# Reading the interface between a minibinder and an XdhC family protein

The surface this binder covers on its target, an XdhC family protein from Sulfuriflexus mobilis, runs from exposed strands, across a helical patch of phenylalanines, to a polar loop. The binder is a 63-residue minibinder that lays two helices against it.

Target sequence: MLIIGAGELARRVAQLALMLDYAVTLCDPRPEYVNGWEVEGTVQVSTAPETFLPAFAPDPQTVVLALAHAPQLEDAALAAALQTKAFYIGALGSQKNQQARLQRLQRMGLSPQQRARLHGPVGLDIGSRTPAEIAIAITAALIAARNTAAQTLPQTARQHG

Starting binder sequence: NAERSIRYWDRRKRKLLRLIKRVKKSGLSKAEKRRRIARLIREYRRAKRIQRFLKEEDRKARQ

Here is the predicted structure of the unmutated complex.
């Protein structure tokens, strides 16, 4: 899992993701935010997320979460992630924030198919209010997405492969 | 701070190598060993790419 943006929600998501056996990497270009990151069992890097993403090399088992609430930090990285085979790409924000972000991604040249891969607002709609509850909603959405992907695999292909 | 990040990823690589050795010596089934080792090798390769990236970024910043 790659998390973009250090913060209280990102700490809660990282803690739950570690319980789910994710390898967790935090990326935040702001050194003071990375220096304040204290989640045992995670790794961190302070660099521009859009330049880091190719080195991270998202694969079909990778989750990418943009949790910074900062379009300037996230948009280029989300655009790059949506061009990879990452399993799940999610971003925090309201429905209004998501619509505005999709328009920005369109102006950056992403196709409708690429933009449709973005989960936003990330997390199940369960009335979550606190950072801990929102993190539960996000991790629950990841479990649901994994199960849906398993259901859509061709049964004949699995028997022959 | 670049040096701090490079040290974190160096420790990560060493930890992953130790975990691979531990799984190989474990009493787990052959199938379980293969699955765990494949995951750890993927994470080791990622850590190696990330460390290379950070070393290049640090070298550029020193010019």
């Amino acid at each position: 899992m790659l998390i973009i943006g250090a913060g209280e929600l990102a700490r809660r998501v990282a803690q739950l993701a570690l319980m789910l056996d994710y390898a967790v990497t935090l990326c935040d270009p702001r050194p003071e935010y990375v220096n304040g990151w204290e989640v045992e069992g995670t790794v961190q890097v302070s660099t521009a997320p859009e330049t880091f993403l190719p080195a991270f090399a998202p694969d079909p088992q990778t989750v990418v979460l943009a949790l910074a609430h900062a379009p300037q930090l996230e948009d280029a990285a989300l655009a790059a992630a949506l061009q990879t085979k990452a399993f799940y790409i999610g971003a925090l924000g309201s429905q209004k924030n998501q619509q505005a972000r999709l328009q920005r991604l369109q102006r950056m040249g992403l196709s409708p198919q690429q933009r449709a891969r973005l989960h936003g607002p990330v997390g199940l709609d369960i009335g979550s209010r606190t950072p801990a509850e929102i993190a539960i909603a996000i991790t629950a959405a990841l479990i649901a997405a994994r199960n849906t992907a398993a259901q859509t695999l061709p049964q004949t292909a699995r028997q022959h492969g | 701070n670049a040096e701090r990040s490079i040290r974190y990823w160096d420790r990560r690589k060493r930890k992953l190598l130790r975990l691979i050795k531990r799984v190989k010596k474990s009493g787990l089934s052959k199938a379980e060993k293969r699955r765990r080792i494949a995951r750890l090798i993927r994470e080791y390769r990622r850590a190696k790419r990330i460390q290379r990236f950070l070393k290049e970024e640090d070298r550029k910043a020193r010019q």

Every structure and binding effect described here is computed rather than measured. Each round makes one or two changes to the current lead, the best design so far, which at first is the starting binder.

## The second helix and the target's phenylalanine patch

Round 1 makes the change I50A, and the predicted effect on binding is a large decrease. Ile50, in the binder's second helix, rests against target Phe52 and Phe56. With alanine there, the binder has no reliably predicted position on the target. A lone methyl group probably cannot fill the space beside those rings.

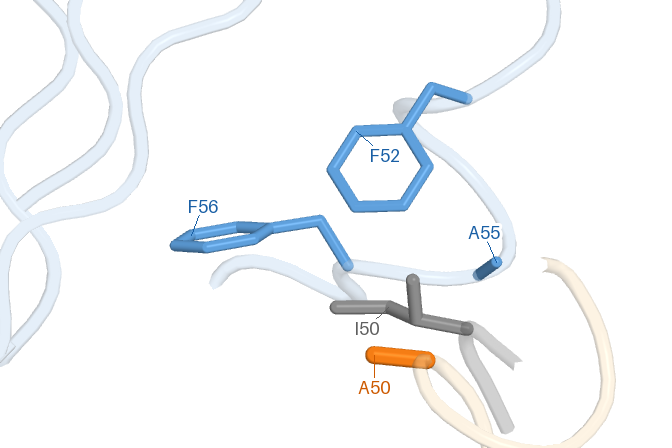
I50A is shown near target Phe52, Ala55 and Phe56, with the old side chain gray, the new one orange and target residues blue. Only one of the repeated predictions is pictured each time, with dashes for its possible hydrogen bonds; only those that persist from model to model count as bonds in the text.

Following Y8I and R46Y in round 2, the complex shows impaired predicted binding. In the current lead, Tyr8 of the first helix lies against target Gln44. Binder Arg46 forms a salt bridge with target Asp59, hydrogen-bonds to Thr62 and the Phe56 backbone, and leans on Phe56. Tyrosine cannot supply that positive charge, a plausible cost, but the variant's placement is uncertain and the two changes cannot be separated.

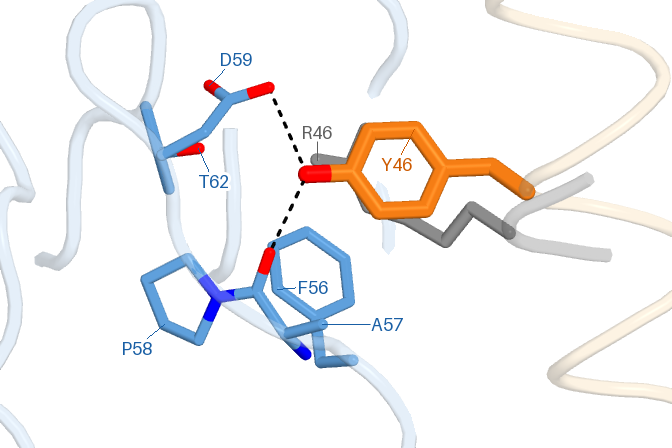
R46Y is shown with target Phe56, Asp59 and Thr62.

Once R4K and I50A are in the sequence, in round 3, affinity is expected to be lower. Binder Arg4, in the first helix, hydrogen-bonds to target Asn35. Whether the shorter lysine does so is unknown, because no dependable complex emerges. Round 1 suggests that I50A is enough to explain a loss.

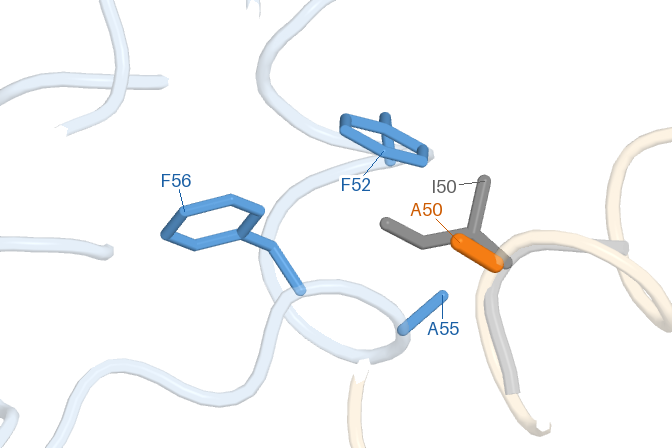
I50A is shown beside target Phe52, Ala55 and Phe56.

Round 4 examines R46V, and modelled binding is diminished. The binder no longer settles convincingly on the target, and this time position 46 alone is responsible. Short, nonpolar valine presumably forfeits arginine's polar links to target Asp59, Thr62 and the Phe56 backbone.

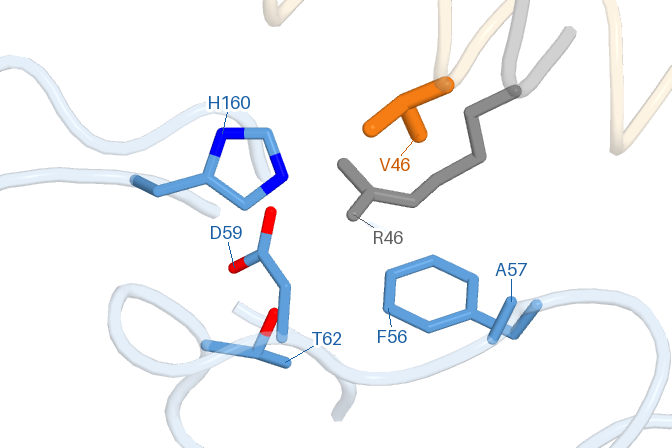
R46V is shown with target Phe56, Asp59 and Thr62.

Computationally, the round 5 binder carrying R4T and R49Y binds far less well than the current lead. The replaced arginines donate hydrogen bonds, Arg4 to target Asn35 and Arg49, from the second helix, to the backbone of target Ala55 and Phe56. Arginine's flexible reach suits exposed backbone carbonyls, and tyrosine may struggle to imitate it. The new contacts cannot be trusted, however, and either change could be responsible.

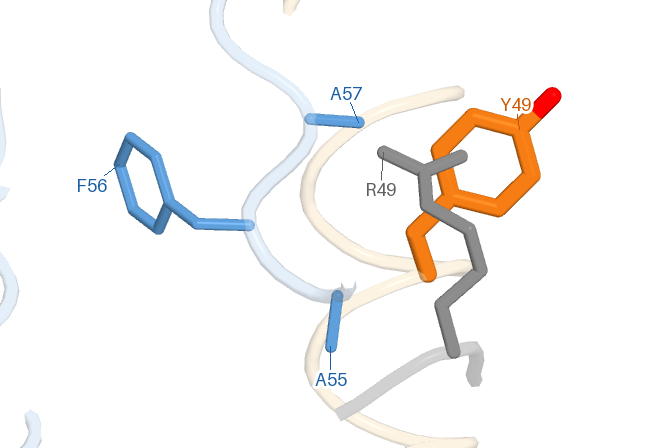
R49Y is shown near target Ala55, Phe56 and Ala57.

For R12N with F53R, in round 6, the prediction is a large drop in binding. Binder Arg12 only grazes target Ala23 and Val43, whereas binder Phe53 nestles among target Thr47, Thr51, Phe52 and Ala55. Putting a charge where that ring sits is the likelier problem, though the paired changes and an unresolved binding position leave this an inference.

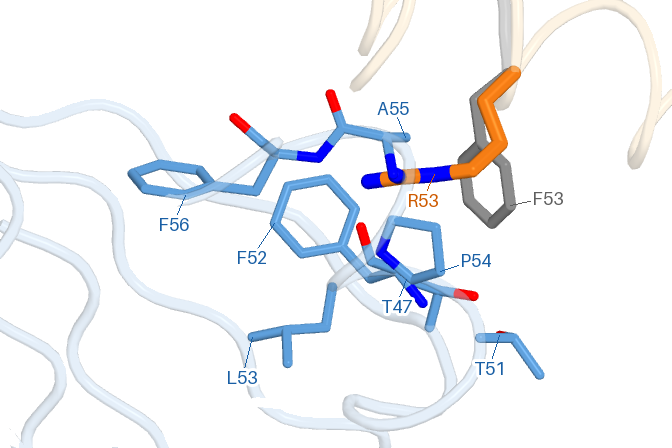
F53R is laid onto the earlier design's pose, near target Thr47, Thr51, Phe52 and Ala55.

## The polar loop and its neighbors

Following R42E and R49M in round 7, predicted binding is severely impaired. Binder Arg42 hydrogen-bonds to target Gln61, and glutamate reverses its charge near a loop that also carries the acidic Asp59. Methionine cannot reproduce binder Arg49's hydrogen bonds to the target backbone. Both may contribute, and no clear bound arrangement is found.

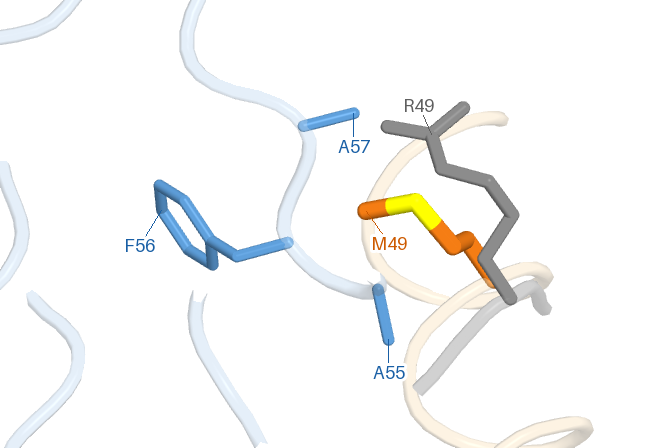
R49M is shown with target Ala55, Phe56 and Ala57.

With R39H in the sequence, in round 8, expected affinity is about the same. Arg39, in the binder's second helix, has no lasting target contact. Histidine hydrogen-bonds to target Gln61, and binder Ser5 gains a bond to the target Gln44 backbone. Such surface bonds may merely replace bonds to water. The change is not kept.

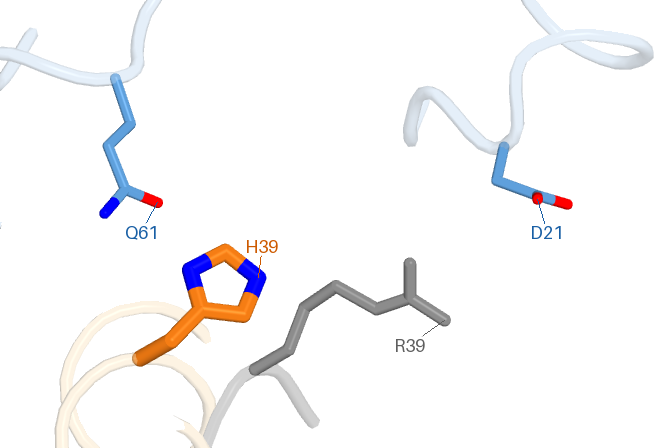
R39H is shown near target Asp21 and Gln61.

Round 9 examines I50P, and computed binding is greatly diminished. The binder cannot be placed with confidence. Proline lacks the backbone NH that a helix needs, so it probably distorts the second helix as well as giving up isoleucine's fit against target Phe52 and Phe56.

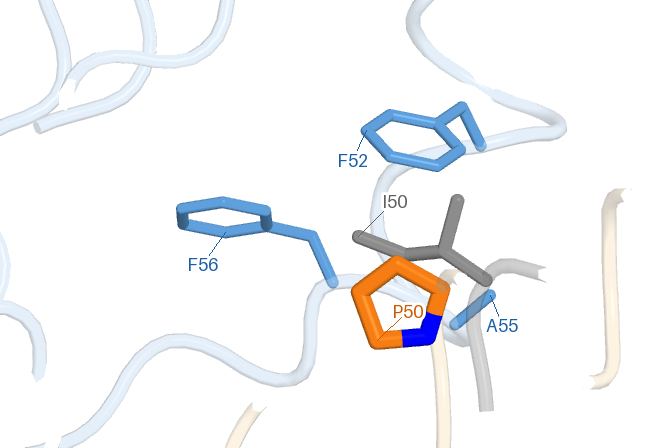
I50P is shown beside target Phe52, Ala55 and Phe56.

## The first helix and the target's strands

In round 10, the binder carrying Y8K is computed to bind far better than the current lead, and takes its place. Tyr8 rests on target Gln44, while lysine only brushes it. The new contacts appear next door, where binder Trp9 hydrogen-bonds to the target Gln44 backbone and packs against Val45. Removing the bulky ring may let its neighbor settle onto the strand, so it pays to look beyond the changed residue.

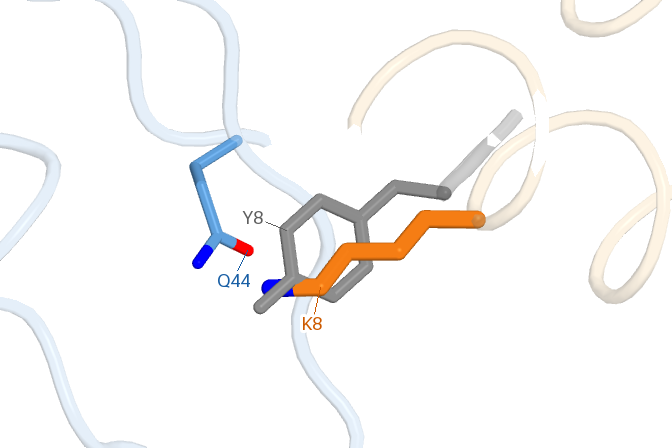
Y8K is shown with target Gln44.

Round 11 pairs S5A with L28F, and the predicted effect on binding is essentially none. Binder Ser5 has only a glancing contact with target Gln44, which alanine loses. Binder position 28 lies in a loop and does not engage the target with either side chain. Neither change is kept.

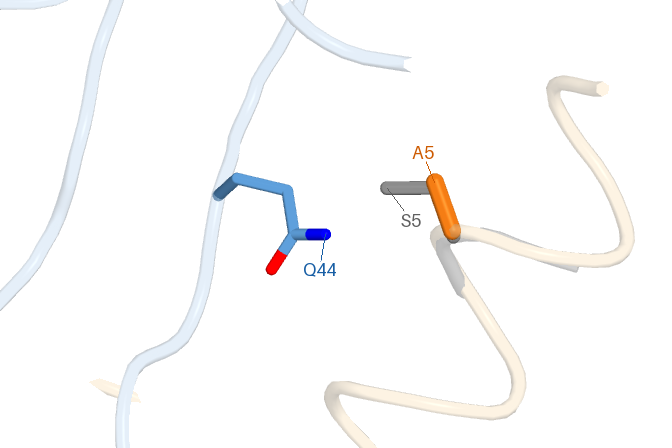
S5A is shown near target Gln44.

Following R14K in round 12, the modelled complex binds about as well as before. Neither side chain holds a target contact from this first-helix position, and the charge is conserved. Binder Arg35 picks up a contact with target Gln159 without evident benefit, and the current lead stays.

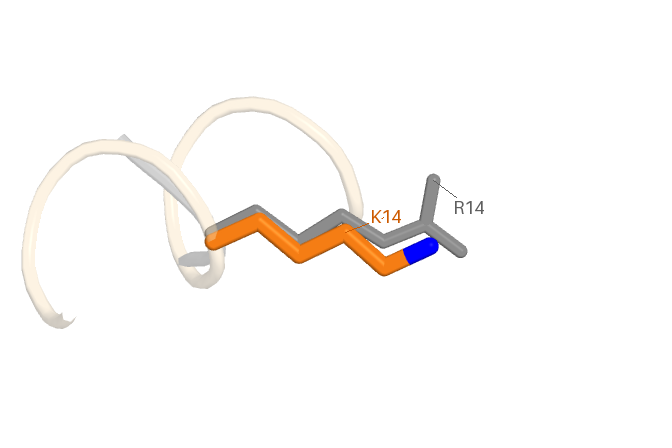
R14K is shown with no target residue close enough to be drawn.

## Where both helices meet the target

Once S5M and I50V are in the sequence, in round 13, predicted affinity is higher, and both are carried forward. Binder Met5 reaches target Val45 and Ser46, while Val50 keeps target Phe52 but loses Phe56. Hydrogen bonds also appear from binder Arg4, Lys8 and Arg12 to target Asn35, Gln44 and the Val24 backbone, respectively. Unlike alanine, valine retains a branched hydrophobic group, which may be enough at position 50 while the first helix settles closer. Neither change can be credited alone.

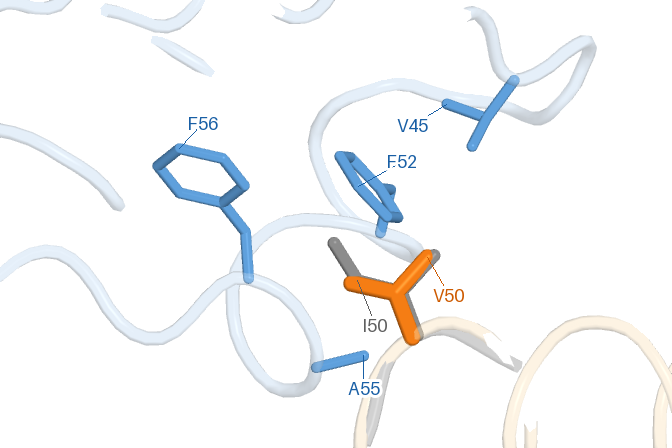
I50V is shown with target Val45, Phe52 and Phe56.

Round 14 examines R42E with R46L, and modelled binding falls sharply. Binder Glu42 loses the hydrogen bond to target Gln61 and only skims His160. Binder Leu46 still lies against target Phe56, but the salt bridge to Asp59 and the hydrogen bonds to Thr62 and the Phe56 and Ala57 backbone are gone. Some first-helix contacts slip too. Hydrophobic contact apparently cannot stand in for this polar network.

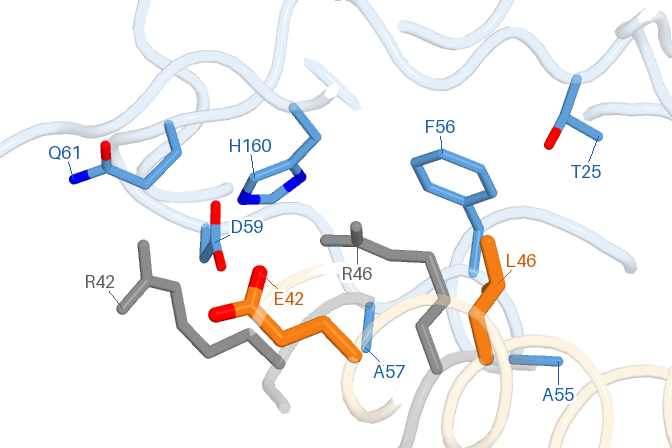
R46L and R42E are shown with target Phe56, Asp59, Gln61 and His160.

Computationally, the round 15 binder carrying K8Y and R46N compares very unfavorably with the current lead. The restored Tyr8 touches target Val43 and Gln44 and bonds to the Gln44 backbone, but binder Trp9 loses target Val45, mirroring round 10. Binder Asn46 keeps contact with target Phe56 without any of arginine's polar bonds, probably because it is short and uncharged. Earlier rounds give reason to suspect both changes.

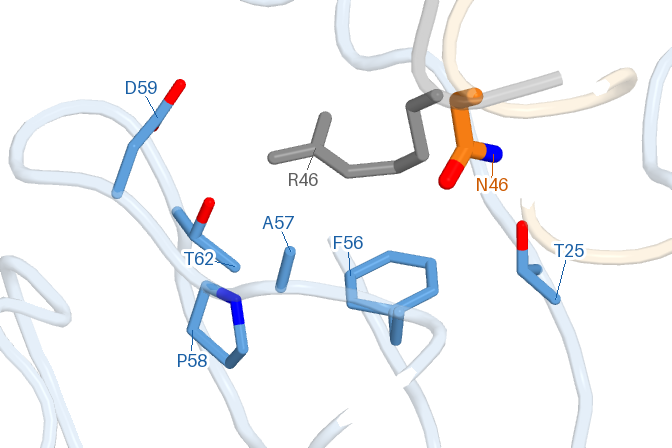
R46N is shown near target Phe56, Asp59 and Thr62.

For R12W with F53S, in round 16, the prediction is a decrease in binding. In the current lead, Arg12 bonds to the backbone of target Val24 and Gly41 and rests on Val43. The variant sits differently: its Ser53 makes no stable contact, and its Trp12 occupies the site Phe53 has vacated, among target Thr47, Thr51, Phe52 and Ala55. That another ring moves in suggests this patch favors an aromatic partner.

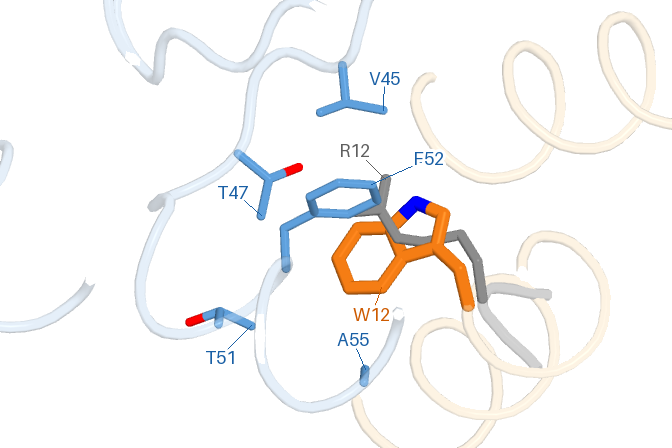
R12W is shown near target Thr47, Thr51, Phe52 and Ala55, with the old binder laid onto the new pose.

## Around target Gln44 and Val45

Following M5V in round 17, predicted binding is roughly unchanged. Valine touches target Gln44 in place of methionine's Val45 and Ser46. Binder Lys8 adds packing against target Gln44, while binder Arg4 loses its bond to target Asn35. These trades appear to balance, and Met5 stays.

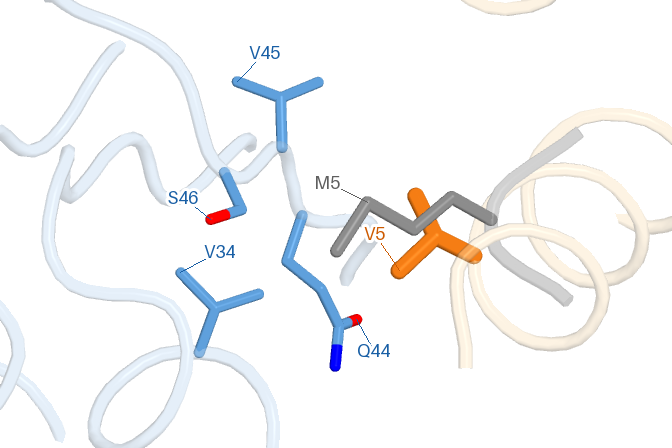
M5V is shown with target Val34, Gln44, Val45 and Ser46.

With M5D in the sequence, in round 18, expected affinity is about level with the current lead. Aspartate lies against target Gln44 and hydrogen-bonds to Ser46, and binder Lys8 and Arg35 gain packing on target Gln44 and Gln159, respectively. The change is not kept, but tolerance of a charge suggests that position 5 is partly exposed and that the round 13 gain does not specifically require methionine.

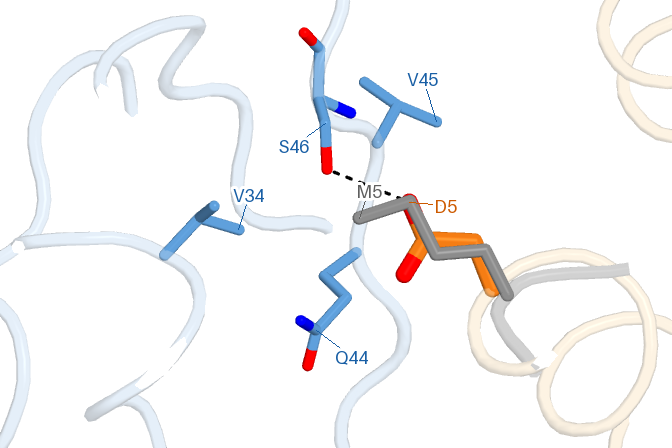
M5D is shown with target Val34, Gln44, Val45 and Ser46.

Round 19 examines W9F with L54A. Predicted binding is enhanced, and both changes are kept. Binder Phe9 still covers target Val43 and Val45, but gives up tryptophan's contact with Thr25 and its bond to the Gln44 backbone. Binder Ala54 scarcely reaches target Val45, which leucine packs against.

Elsewhere, binder Arg12 gains a hydrogen bond to target Thr25, and binder Lys8 and Val50 pack against target Gln44 and Phe56, respectively. Binder Arg4 lets go of target Asn35, and Met5 leaves target Val45 and Ser46. Smaller side chains may let the helices seat better, but this mix of gains and losses does not clearly explain the result or single out either change.

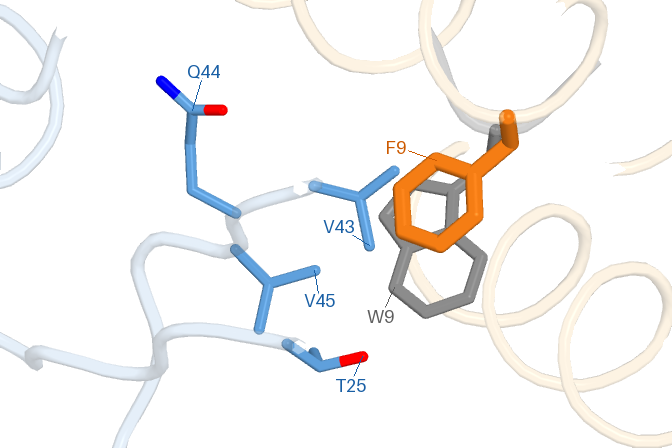
W9F is shown with target Thr25, Val43, Gln44 and Val45.

## The whole interface

The best design overall comes from round 19 and carries S5M, Y8K, W9F, I50V and L54A. It is predicted to bind far better than the starting binder, with a confidently modelled interface.

Final binder sequence: NAERMIRKFDRRKRKLLRLIKRVKKSGLSKAEKRRRIARLIREYRRAKRVQRFAKEEDRKARQ

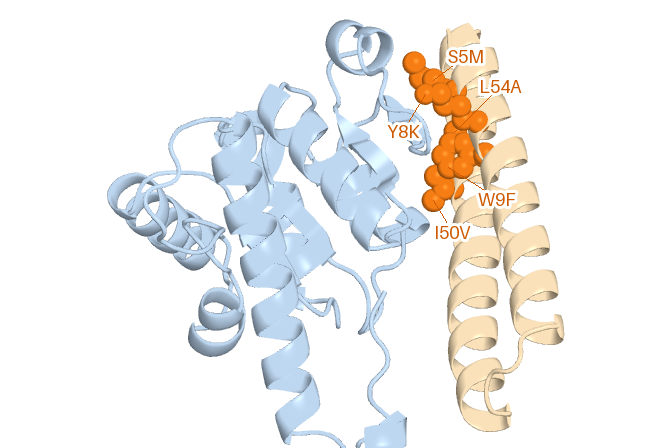
The whole final complex is shown with the target pale blue, the binder pale orange and the side chains that differ from the start as orange spheres.

On the binder's second helix, the predictions favor a branched hydrophobic residue at position 50, against target Phe52 and Phe56, and an aromatic ring at 53, among target Thr47, Thr51, Phe52 and Ala55. Beside these they favor arginine at 46, reaching target Asp59, Thr62 and the nearby backbone. Arginines at binder positions 42 and 49 extend that polar network, though the evidence for them, as for Phe53, comes only from paired changes.

On the first helix, they favor lysine over tyrosine at position 8, with an aromatic residue at 9 over target Val43 and Val45, and arginine at 12 bonding to the strand at target Val24 and Thr25. Binder position 5 accepts varied chemistry, and the substitutions tried at 14, 28 and 39 matter little. The predictions argue against alanine or proline at 50, a polar or charged residue in place of the ring at 53, and any replacement at 46 that gives up arginine's reach and positive charge.